# Interface replacements in an antibody Fv against a biotin carboxyl carrier protein

## Sequences and site

Target, the acetyl-CoA carboxylase biotin carboxyl carrier protein subunit from Bacteroidota: MDQLIKAMGYADKKIQAFKELKAPMPGLILEIQVSEGQDIEEGDTLLILEAMKMENVIKAPGSGKVKRILLEKGAKVDKNEVIIEMA

Starting Fv, heavy (HC) and light (LC) variable domains: VH: EVQLVESGGGLVQPGGSLRLSCAASGFTLSKYYMHWVRQAPGKGLEWVAKIDRGGTKTYYADSVKGRFTISADTSKNTAYLQMNSLRAEDTAVYYCSRYDPRKIPVGLDYWGQGTLVTVSS VL: DIQMTQSPSSLSASVGDRVTITCRASQDIDDDLAWYQQKPGKAPKLLIYSADNLASGVPSRFSGSRSGTDFTLTISSLQPEDFATYYCQQDNAGPPWTFGQGTKVEIK

The two are predicted to dock like this:
Amino acid sequence: MDQLIKAMGYADKKIQAFKELKAPMPGLILEIQVSEGQDIEEGDTLLILEAMKMENVIKAPGSGKVKRILLEKGAKVDKNEVIIEMA
Amino acid sequence: EVQLVESGGGLVQPGGSLRLSCAASGFTLSKYYMHWVRQAPGKGLEWVAKIDRGGTKTYYADSVKGRFTISADTSKNTAYLQMNSLRAEDTAVYYCSRYDPRKIPVGLDYWGQGTLVTVSS
Amino acid sequence: DIQMTQSPSSLSASVGDRVTITCRASQDIDDDLAWYQQKPGKAPKLLIYSADNLASGVPSRFSGSRSGTDFTLTISSLQPEDFATYYCQQDNAGPPWTFGQGTKVEIK
């Protein structure tokens, strides 16, 4: 309940454009589910990252358009490494 | 020394096909995005197609979508542009170029010499 | 699609002149603009990337700047080898990554 209300209110009032999607931890990119130029909404799945032997679904924290995908499936990433740049 | 060499251009009838090659040397092609850009005689530059590293995502200008296919063969360090259902308006010099996605933004830093495609009945 | 409008379409100038070429984007593209030089019969050559960064090996008489959606390429003192056509290209927000229509610079 609180998560749904927060997401709705946040999206209505101010869309905080995130400019970069950074890896939250070291891991292996298993899948990139978006393409350059794609419009995305908060909660959309952007990629799947394998970390600590678990699949981590990385979702969009806001809406926007994908500008550039800097790393692809099979890339190893470090914490804070930029994976996707937003417009 | 970074080099890109296009080949495969020539004269073809409308509705025909050609396959362009872009042989890369001095760098590993699969670490870069590859682009095709064309220039009709006496005209400006037009972006045509892009392939990401690893070849899993491809992008096309609307004018060629469904007719052209960009691909890469990492074992030959070569990118390709398969051109089908060619039209007179596809007549141009075709350039390949590279883009380093890790050093953003850099632009298209190396270009081949181009290969001429002429589509004429 | 993002339209890139260059002006002027052509110009003539003397050696030593300051030359300015403008490229206007139809929407905000941040600093995601590059400038290319193309001499007759040759492939384009990267001059400026990210609006104002000089590419490797490019003479310092070339510079780029941005004001909002207006981008400017400046040649501070035109040289005979600067006879060419100049193109801008935006690489913002996915395909198509559009070029301006070009500006031909002729030396008097």
């Amino acid at each position: 309940m609180d998560q749904l209300i927060k997401a709705m209110g946040y999206a209505d009032k101010k869309i905080q454009a995130f400019k970069e999607l950074k890896a939250p931890m070291p891991g292996l990119i298993l899948e990139i589910q978006v393409s350059e130029g794609q419009d995305i909404e908060e909660g959309d799945t952007l990629l799947i990252l394998e970390a600590m032997k678990m699949e981590n679904v990385i979702k969009a924290p806001g809406s926007g358009k994908v500008k550039r995908i800097l790393l692809e499936k099979g890339a190893k990433v470090d914490k804070n490494e930029v994976i996707i740049e937003m417009a | 020394e970074v080099q890109l060499v296009e080949s495969g251009g020539g004269l073809v009838q409308p509705g025909g096909s050609l396959r362009l090659s872009c042989a890369a040397s001095g760098f590993t092609l699969s670490k870069y995005y590859m682009h095709w850009v064309r220039q009709a005689p006496g005209k400006g530059l037009e972006w045509v197609a892009k392939i990401d590293r690893g070849g899993t995502k491809t992008y096309y200008a609307d004018s060629v979508k469904g007719r052209f296919t960009i691909s890469a063969d990492t074992s030959k360090n070569t990118a390709y542009l398969q051109m089908n259902s060619l039209r007179a308006e596809d007549t141009a010099v075709y350039y390949c170029s590279r883009y380093d996605p890790r050093k953003i933004p850099v632009g298209l830093d190396y270009w081949g010499q181009g290969t001429l495609v002429t589509v004429s009945s | 699609d993002i339209q890139m409008t260059q002006s002027p379409s052509s110009l003539s100038a003397s050696v030593g002149d300051r030359v300015t070429i403008t490229c206007r984007a139809s929407q905000d593209i941040d600093d995601d603009l590059a400038w290319y030089q193309q001499k007759p019969g040759k492939a384009p050559k990267l001059l400026i990337y990210s609006a104002d960064n000089l590419a490797s090996g490019v003479p310092s008489r070339f510079s780029g700047s941005r004001s909002g959606t207006d981008f400017t390429l400046t040649i501070s003192s035109l040289q005979p080898e600067d006879f060419a056509t100049y193109y801008c290209q935006q690489d913002n927000a996915g395909p198509p990554w559009t070029f301006g229509q070009g500006t031909k610079v002729e030396i008097k």

The target site comprises strand residues I32, G37 and K65 through I69, and loop residues V34 through E36, L70 through E72 and A87. Binder residues carry an HC or LC prefix, and target residues have none. Numbering is sequential along each chain and follows no antibody scheme.

All structures and binding outcomes here are computed, not measured. Each variant is made from, and compared with, the best design up to that point, called the reference.

## LC CDR3, HC CDR1 and HC CDR2

LC N92→Y, applied to CDR3 of the starting Fv, yields a tighter predicted binder. The starting design cannot be placed reliably on the target, whereas the variant docks with LC Y92 against K67 and A87. A broad ring probably offers these side chains a surface that asparagine cannot. The variant becomes the reference.

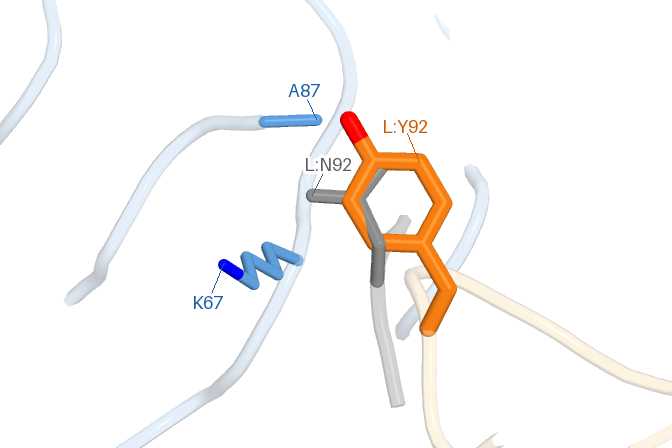
LC N92→Y beside K67 and A87, with the old side chain in gray, the new one in orange and target residues in blue. The close-ups each come from a single predicted structure, whose polar contacts are dashed; the text counts only contacts that most of the models share.

For HC Y33→K in CDR1 with HC R53→L in CDR2, predicted binding is up. HC Y33 hydrogen-bonds to E36, E72 and the I69 backbone; lysine keeps the backbone bond and forms a salt bridge with E36. Leucine only grazes E72, giving up arginine's salt bridge there and its hydrogen bond to the L70 backbone. Positive charge plausibly suits E36, which now also has the acidic HC D52 nearby, but neither replacement can be credited alone. Both are carried forward.

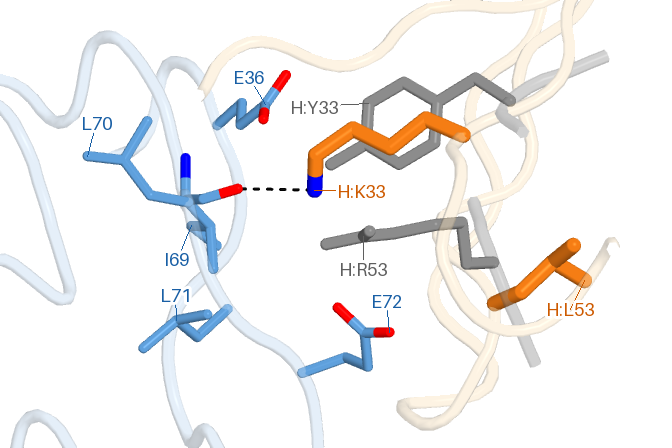
HC Y33→K and HC R53→L with E36, I69, L70, L71 and E72.

## The LC loops and neighboring HC CDR2

LC D32→S in CDR1 with LC A93→H in CDR3 leaves the Fv a much weaker binder in the prediction. In the reference, LC D32 forms salt bridges with K67 and R68, and LC A93 rests against K65. The variant has no dependable docking position. Lost charge pairing, added bulk or both could be responsible.

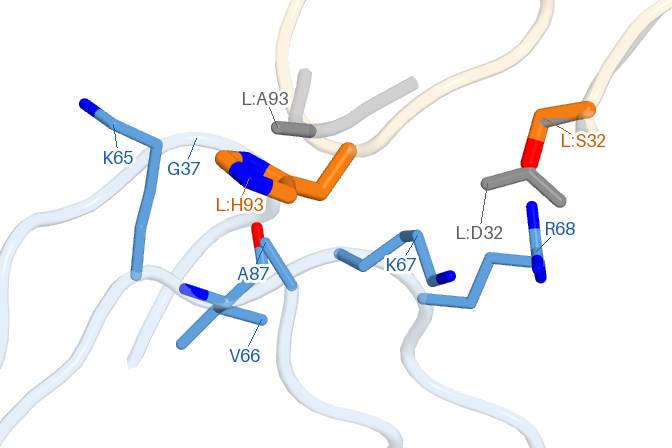
LC D32→S and LC A93→H, laid onto the reference pose, with G37, K65, V66, K67, R68 and A87.

Predicted binding by the LC G94→D variant trails that of the reference by a wide margin. This CDR3 glycine lightly brushes E36, G37, V66 and K67, and with aspartate the complex can no longer be modelled with confidence. There may be little room for a side chain, and a carboxylate would also lie near E36.

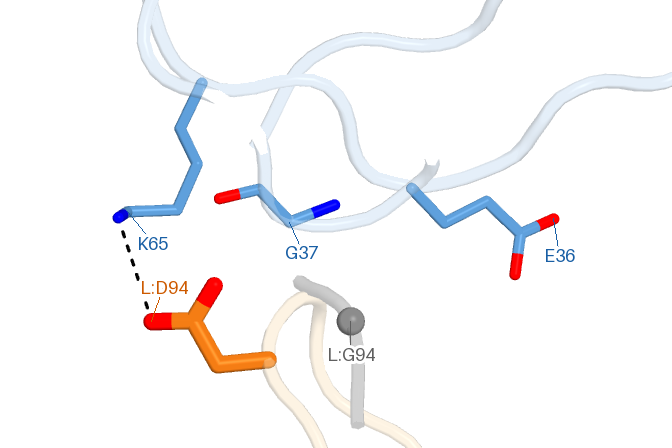
LC G94→D with E36, G37 and K65.

LC Y92→F with LC A93→I yields a far looser predicted binder. Isoleucine reaches beyond alanine's contact with K65 to K67 and A87, the former partners of LC Y92, while phenylalanine holds no consistent contact. LC D91 also loses its salt bridge and backbone hydrogen bond to R68, and LC D32 no longer lies against K67. The larger residue may displace its neighbor, although the missing tyrosine hydroxyl could also matter.

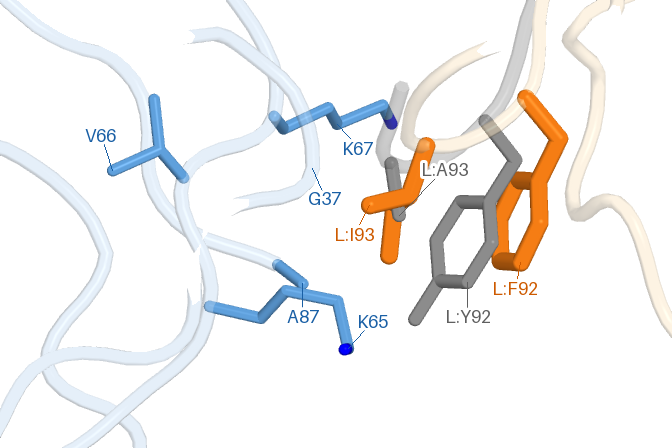
LC Y92→F and LC A93→I with G37, K65, V66, K67 and A87.

With HC G55→V in CDR2 and LC D32→G, computed binding is sharply down. HC G55 has no persistent target contact, whereas LC D32 pairs with K67 and R68, and the variant finds no reliable pose. Removal of the aspartate is again a plausible cause, but valine could also strain a loop that accommodates glycine.

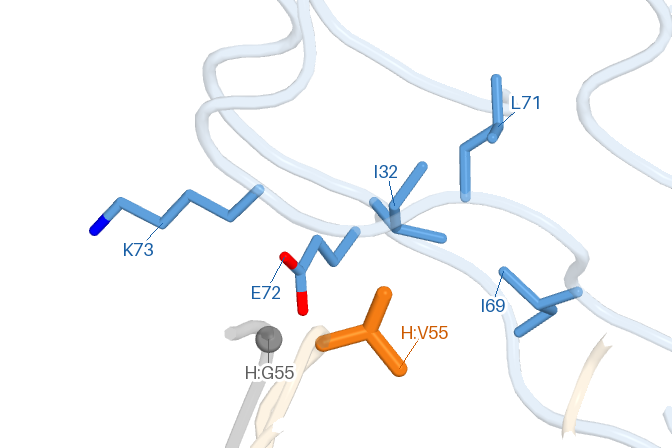
HC G55→V with I32, I69, L71, E72 and K73.

LC Y92→E leaves the design a much weaker predicted binder. Glutamate still lies against K67 and gains a salt bridge with R68, but it lacks tyrosine's contact with A87. The salt bridge from LC D30 to K67 and the contact of LC A93 with K65 both disappear, and moving HC D52 away from the like-charged E72 does not compensate. Even beside basic residues, this position appears to need tyrosine's shape more than a negative charge.

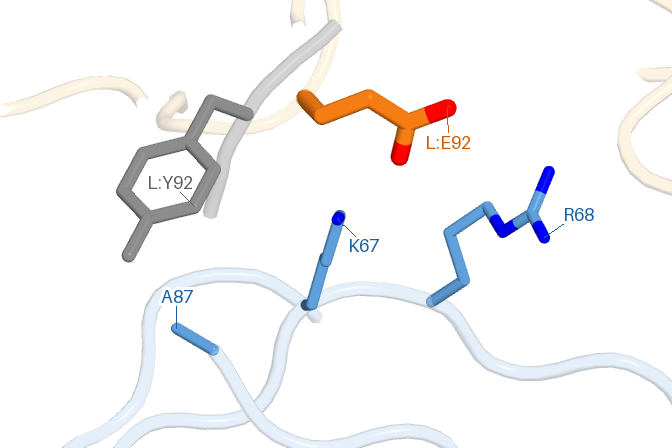
LC Y92→E with K67, R68 and A87.

## HC CDR2 and the CDR3 loops

Modelled binding by the HC Y59→F variant falls short of the reference. In CDR2, tyrosine lies against S35 and E36 and hydrogen-bonds to the E36 backbone; phenylalanine retains only the S35 contact. A new hydrogen bond from the HC G54 backbone to E72 does not make up the difference. Since only a hydroxyl is removed, that group probably anchors the ring at E36.

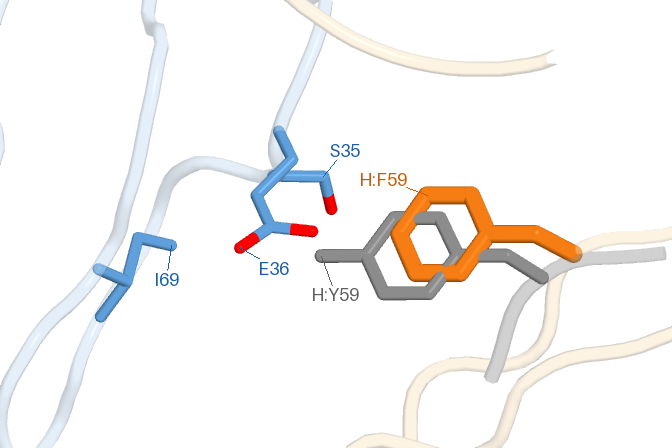
HC Y59→F with S35, E36 and I69.

HC K103→T in CDR3 with LC A93→F yields a looser predicted binder. Neither residue at HC 103 engages the target consistently. Phenylalanine extends from K65 to K67 and A87, while LC Y92 loses A87 and LC D32 stops resting against K67, although HC K33 gains a salt bridge with E72. As with isoleucine, bulk at LC 93 may compete with the adjacent tyrosine, but the paired replacement leaves this uncertain.

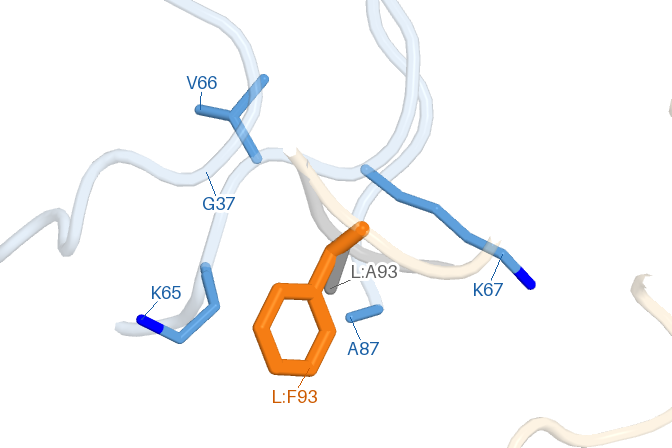
LC A93→F with G37, K65, V66, K67 and A87.

For LC G94→S, the prediction is that binding drops steeply. Serine only skims G37 and K65, glycine's light contacts with E36, V66 and K67 are gone, and LC D91 loses its salt bridge with R68. Serine is small and neutral, so charge repulsion cannot be the whole problem at this position.

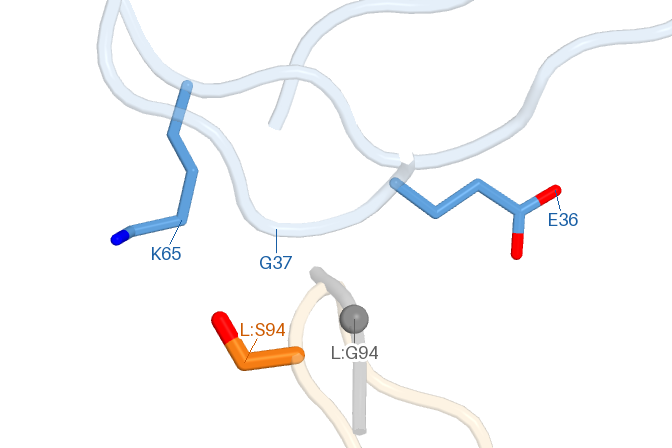
LC G94→S with E36, G37 and K65.

HC R102→L with HC V106→I, both in CDR3, leaves the Fv about as good a predicted binder as before. Leucine keeps arginine's contact with L70 but forfeits its salt bridge with E81. Isoleucine settles against R68, which valine only grazes, and HC D52 gains contact with E72. The gains and losses may cancel, or each may matter little. The reference is retained.

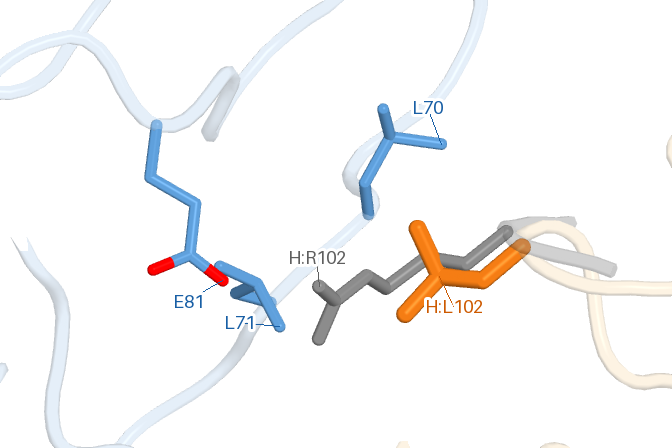
HC R102→L with L70, L71 and E81.

Predicted binding by the variant combining HC L53→G and LC G94→K lags far behind the reference. Both original residues touch the target only lightly, HC L53 at E72 and LC G94 around E36 and G37, yet the variant cannot be docked reliably. Lysine might have complemented E36, but the result fits intolerance of side chains at LC 94. A contribution from HC G53 cannot be excluded.

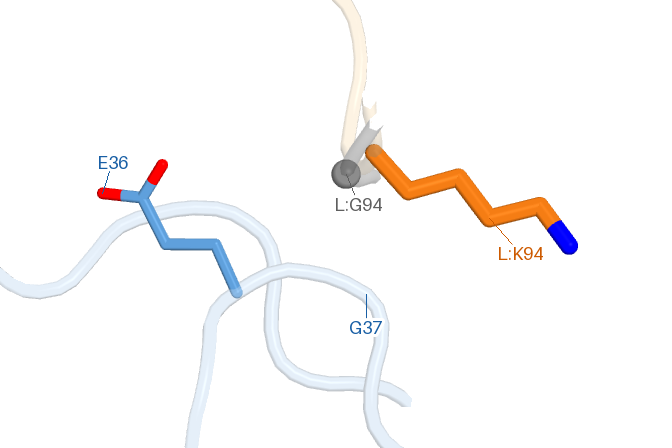
LC G94→K with E36 and G37.

## Around R68 and the L70–E72 loop

LC D91→N, in CDR3, yields a tighter predicted binder. Asparagine keeps the backbone hydrogen bond to R68 but gives up the salt bridge. Elsewhere, HC K33 gains a salt bridge with E72 and LC A93 eases away from K65. These contacts do not clearly explain the gain; with LC D32 already paired to R68, another carboxylate may be unnecessary. This variant becomes the reference.

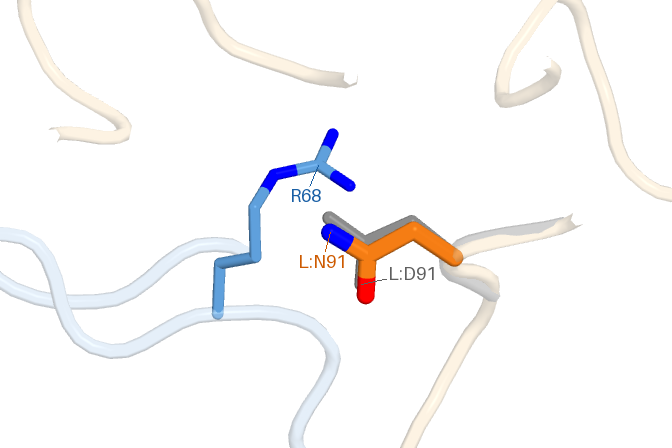
LC D91→N with R68.

For LC G94→A, computed binding is far down. Alanine retains only a faint contact with G37, losing those that glycine makes with E36, V66 and K67. Because even a methyl group is poorly tolerated, the loop probably needs either glycine's close approach or a backbone conformation that other residues disfavor.

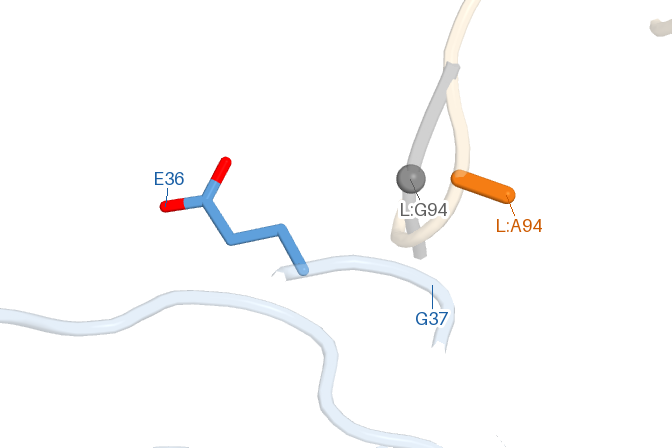
LC G94→A with E36 and G37.

HC G54→Y in CDR2 with LC A93→F leaves the design a far weaker binder in the model. In the reference, HC G54 skims E72 and K73, and LC A93 skims G37, K65 through K67 and A87. With rings at both positions, no trustworthy pose emerges. Crowding is plausible at either, and the earlier variant containing LC F93 does still dock.

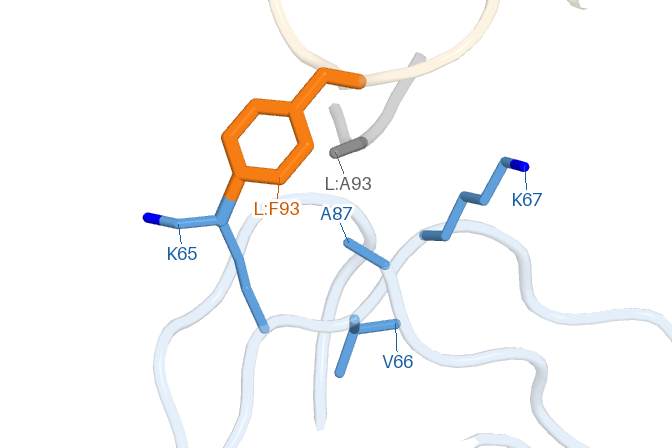
LC A93→F with K65, V66, K67 and A87.

Predicted binding by the variant carrying HC L53→F and, in CDR3, HC Y99→F surpasses that of the reference. Where leucine only grazes E72, HC F53 lies across L70, L71 and E72. HC F99 rests against R68, which tyrosine scarcely reaches. LC N91 adds a further hydrogen bond to R68, and LC A93 returns to K65. HC K33 loses its salt bridge with E72 and HC K57 its packing against V34, while HC D52 moves away from the like-charged E72. Fuller nonpolar packing probably helps, though the two rings' contributions cannot be separated. Both are carried forward.

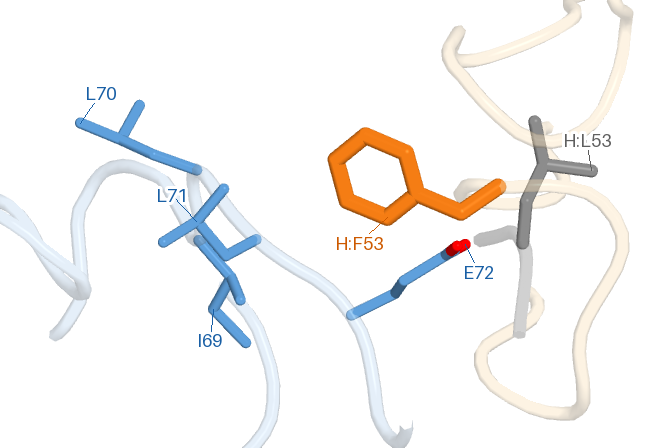
HC L53→F with I69, L70, L71 and E72.

LC D32→W yields a much looser predicted binder. Tryptophan lies against K67 and R68 but cannot reproduce aspartate's salt bridges. LC D30 also loses its salt bridge with K67, and LC N91 its hydrogen bonds to R68. This single replacement, consistent with the paired serine and glycine variants, suggests that a compact acid here supports the surrounding polar network.

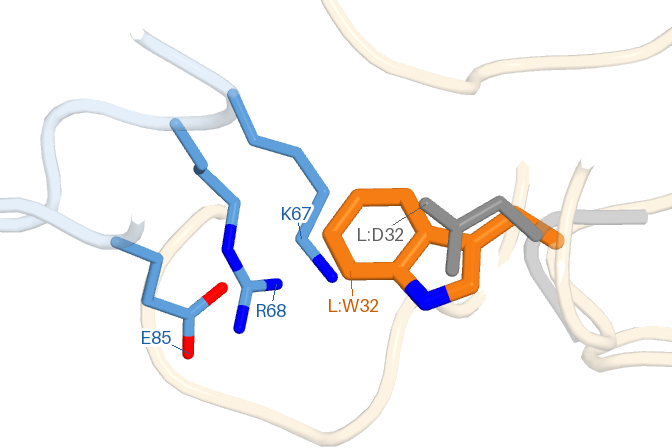
LC D32→W with K67, R68 and E85.

With LC Y92→M, predicted binding is down. Methionine contacts K67 and A87 as tyrosine does, but LC N91 loses the additional hydrogen bond to R68. A flexible chain may brace the loop less well than tyrosine's rigid ring. The reference is unchanged.

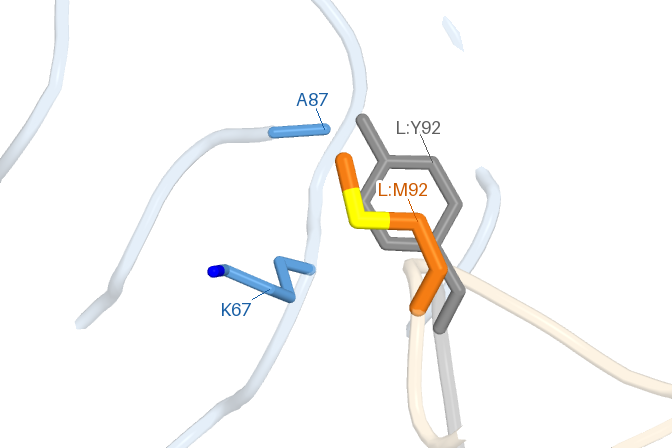
LC Y92→M with K67 and A87.

## The interface as a whole

The best design carries HC Y33→K, HC R53→F (by way of leucine), HC Y99→F, LC D91→N and LC N92→Y. It has a confidently modelled interface and is predicted to bind far better than the starting Fv.

Final sequences: VH: EVQLVESGGGLVQPGGSLRLSCAASGFTLSKYKMHWVRQAPGKGLEWVAKIDFGGTKTYYADSVKGRFTISADTSKNTAYLQMNSLRAEDTAVYYCSRFDPRKIPVGLDYWGQGTLVTVSS VL: DIQMTQSPSSLSASVGDRVTITCRASQDIDDDLAWYQQKPGKAPKLLIYSADNLASGVPSRFSGSRSGTDFTLTISSLQPEDFATYYCQQNYAGPPWTFGQGTKVEIK

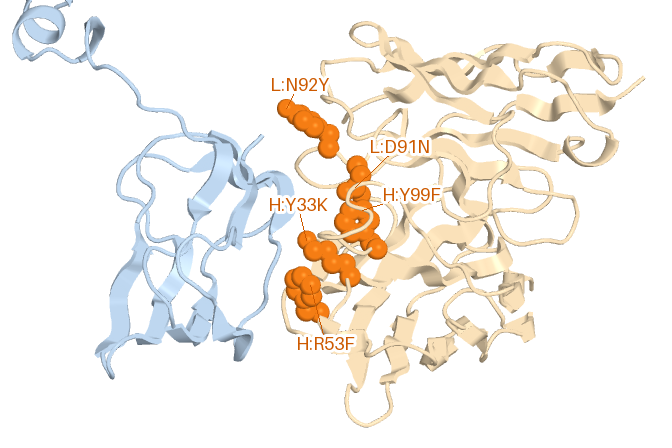
The final complex, with the target in pale blue, the binder in pale orange and side chains that differ from the start as orange spheres.

At K67 and R68, the predictions favor a compact acid at LC 32, accompanied by LC D30, with neutral asparagine at LC 91. They favor tyrosine at LC 92 against K67 and A87, and glycine at LC 94. Alanine appears the safest choice at LC 93, although larger residues there are tested only alongside other replacements.

Around E36, the favored design supplies salt bridges from HC K33 and HC K50 and a hydroxyl from HC Y59. HC K33 also hydrogen-bonds to the I69 backbone, and HC K57 to the backbones of I32 and V34. Phenylalanines at HC 53 and HC 99, favored as a pair, cover L70 through E72 and R68, respectively.

The predictions argue against adding a side chain at LC 94, removing the acid at LC 32, or replacing the tyrosine at LC 92 or HC 59. They also argue against adding acids merely because the target is basic nearby: neither LC 91 nor LC 92 does best with the residue that forms a salt bridge to R68.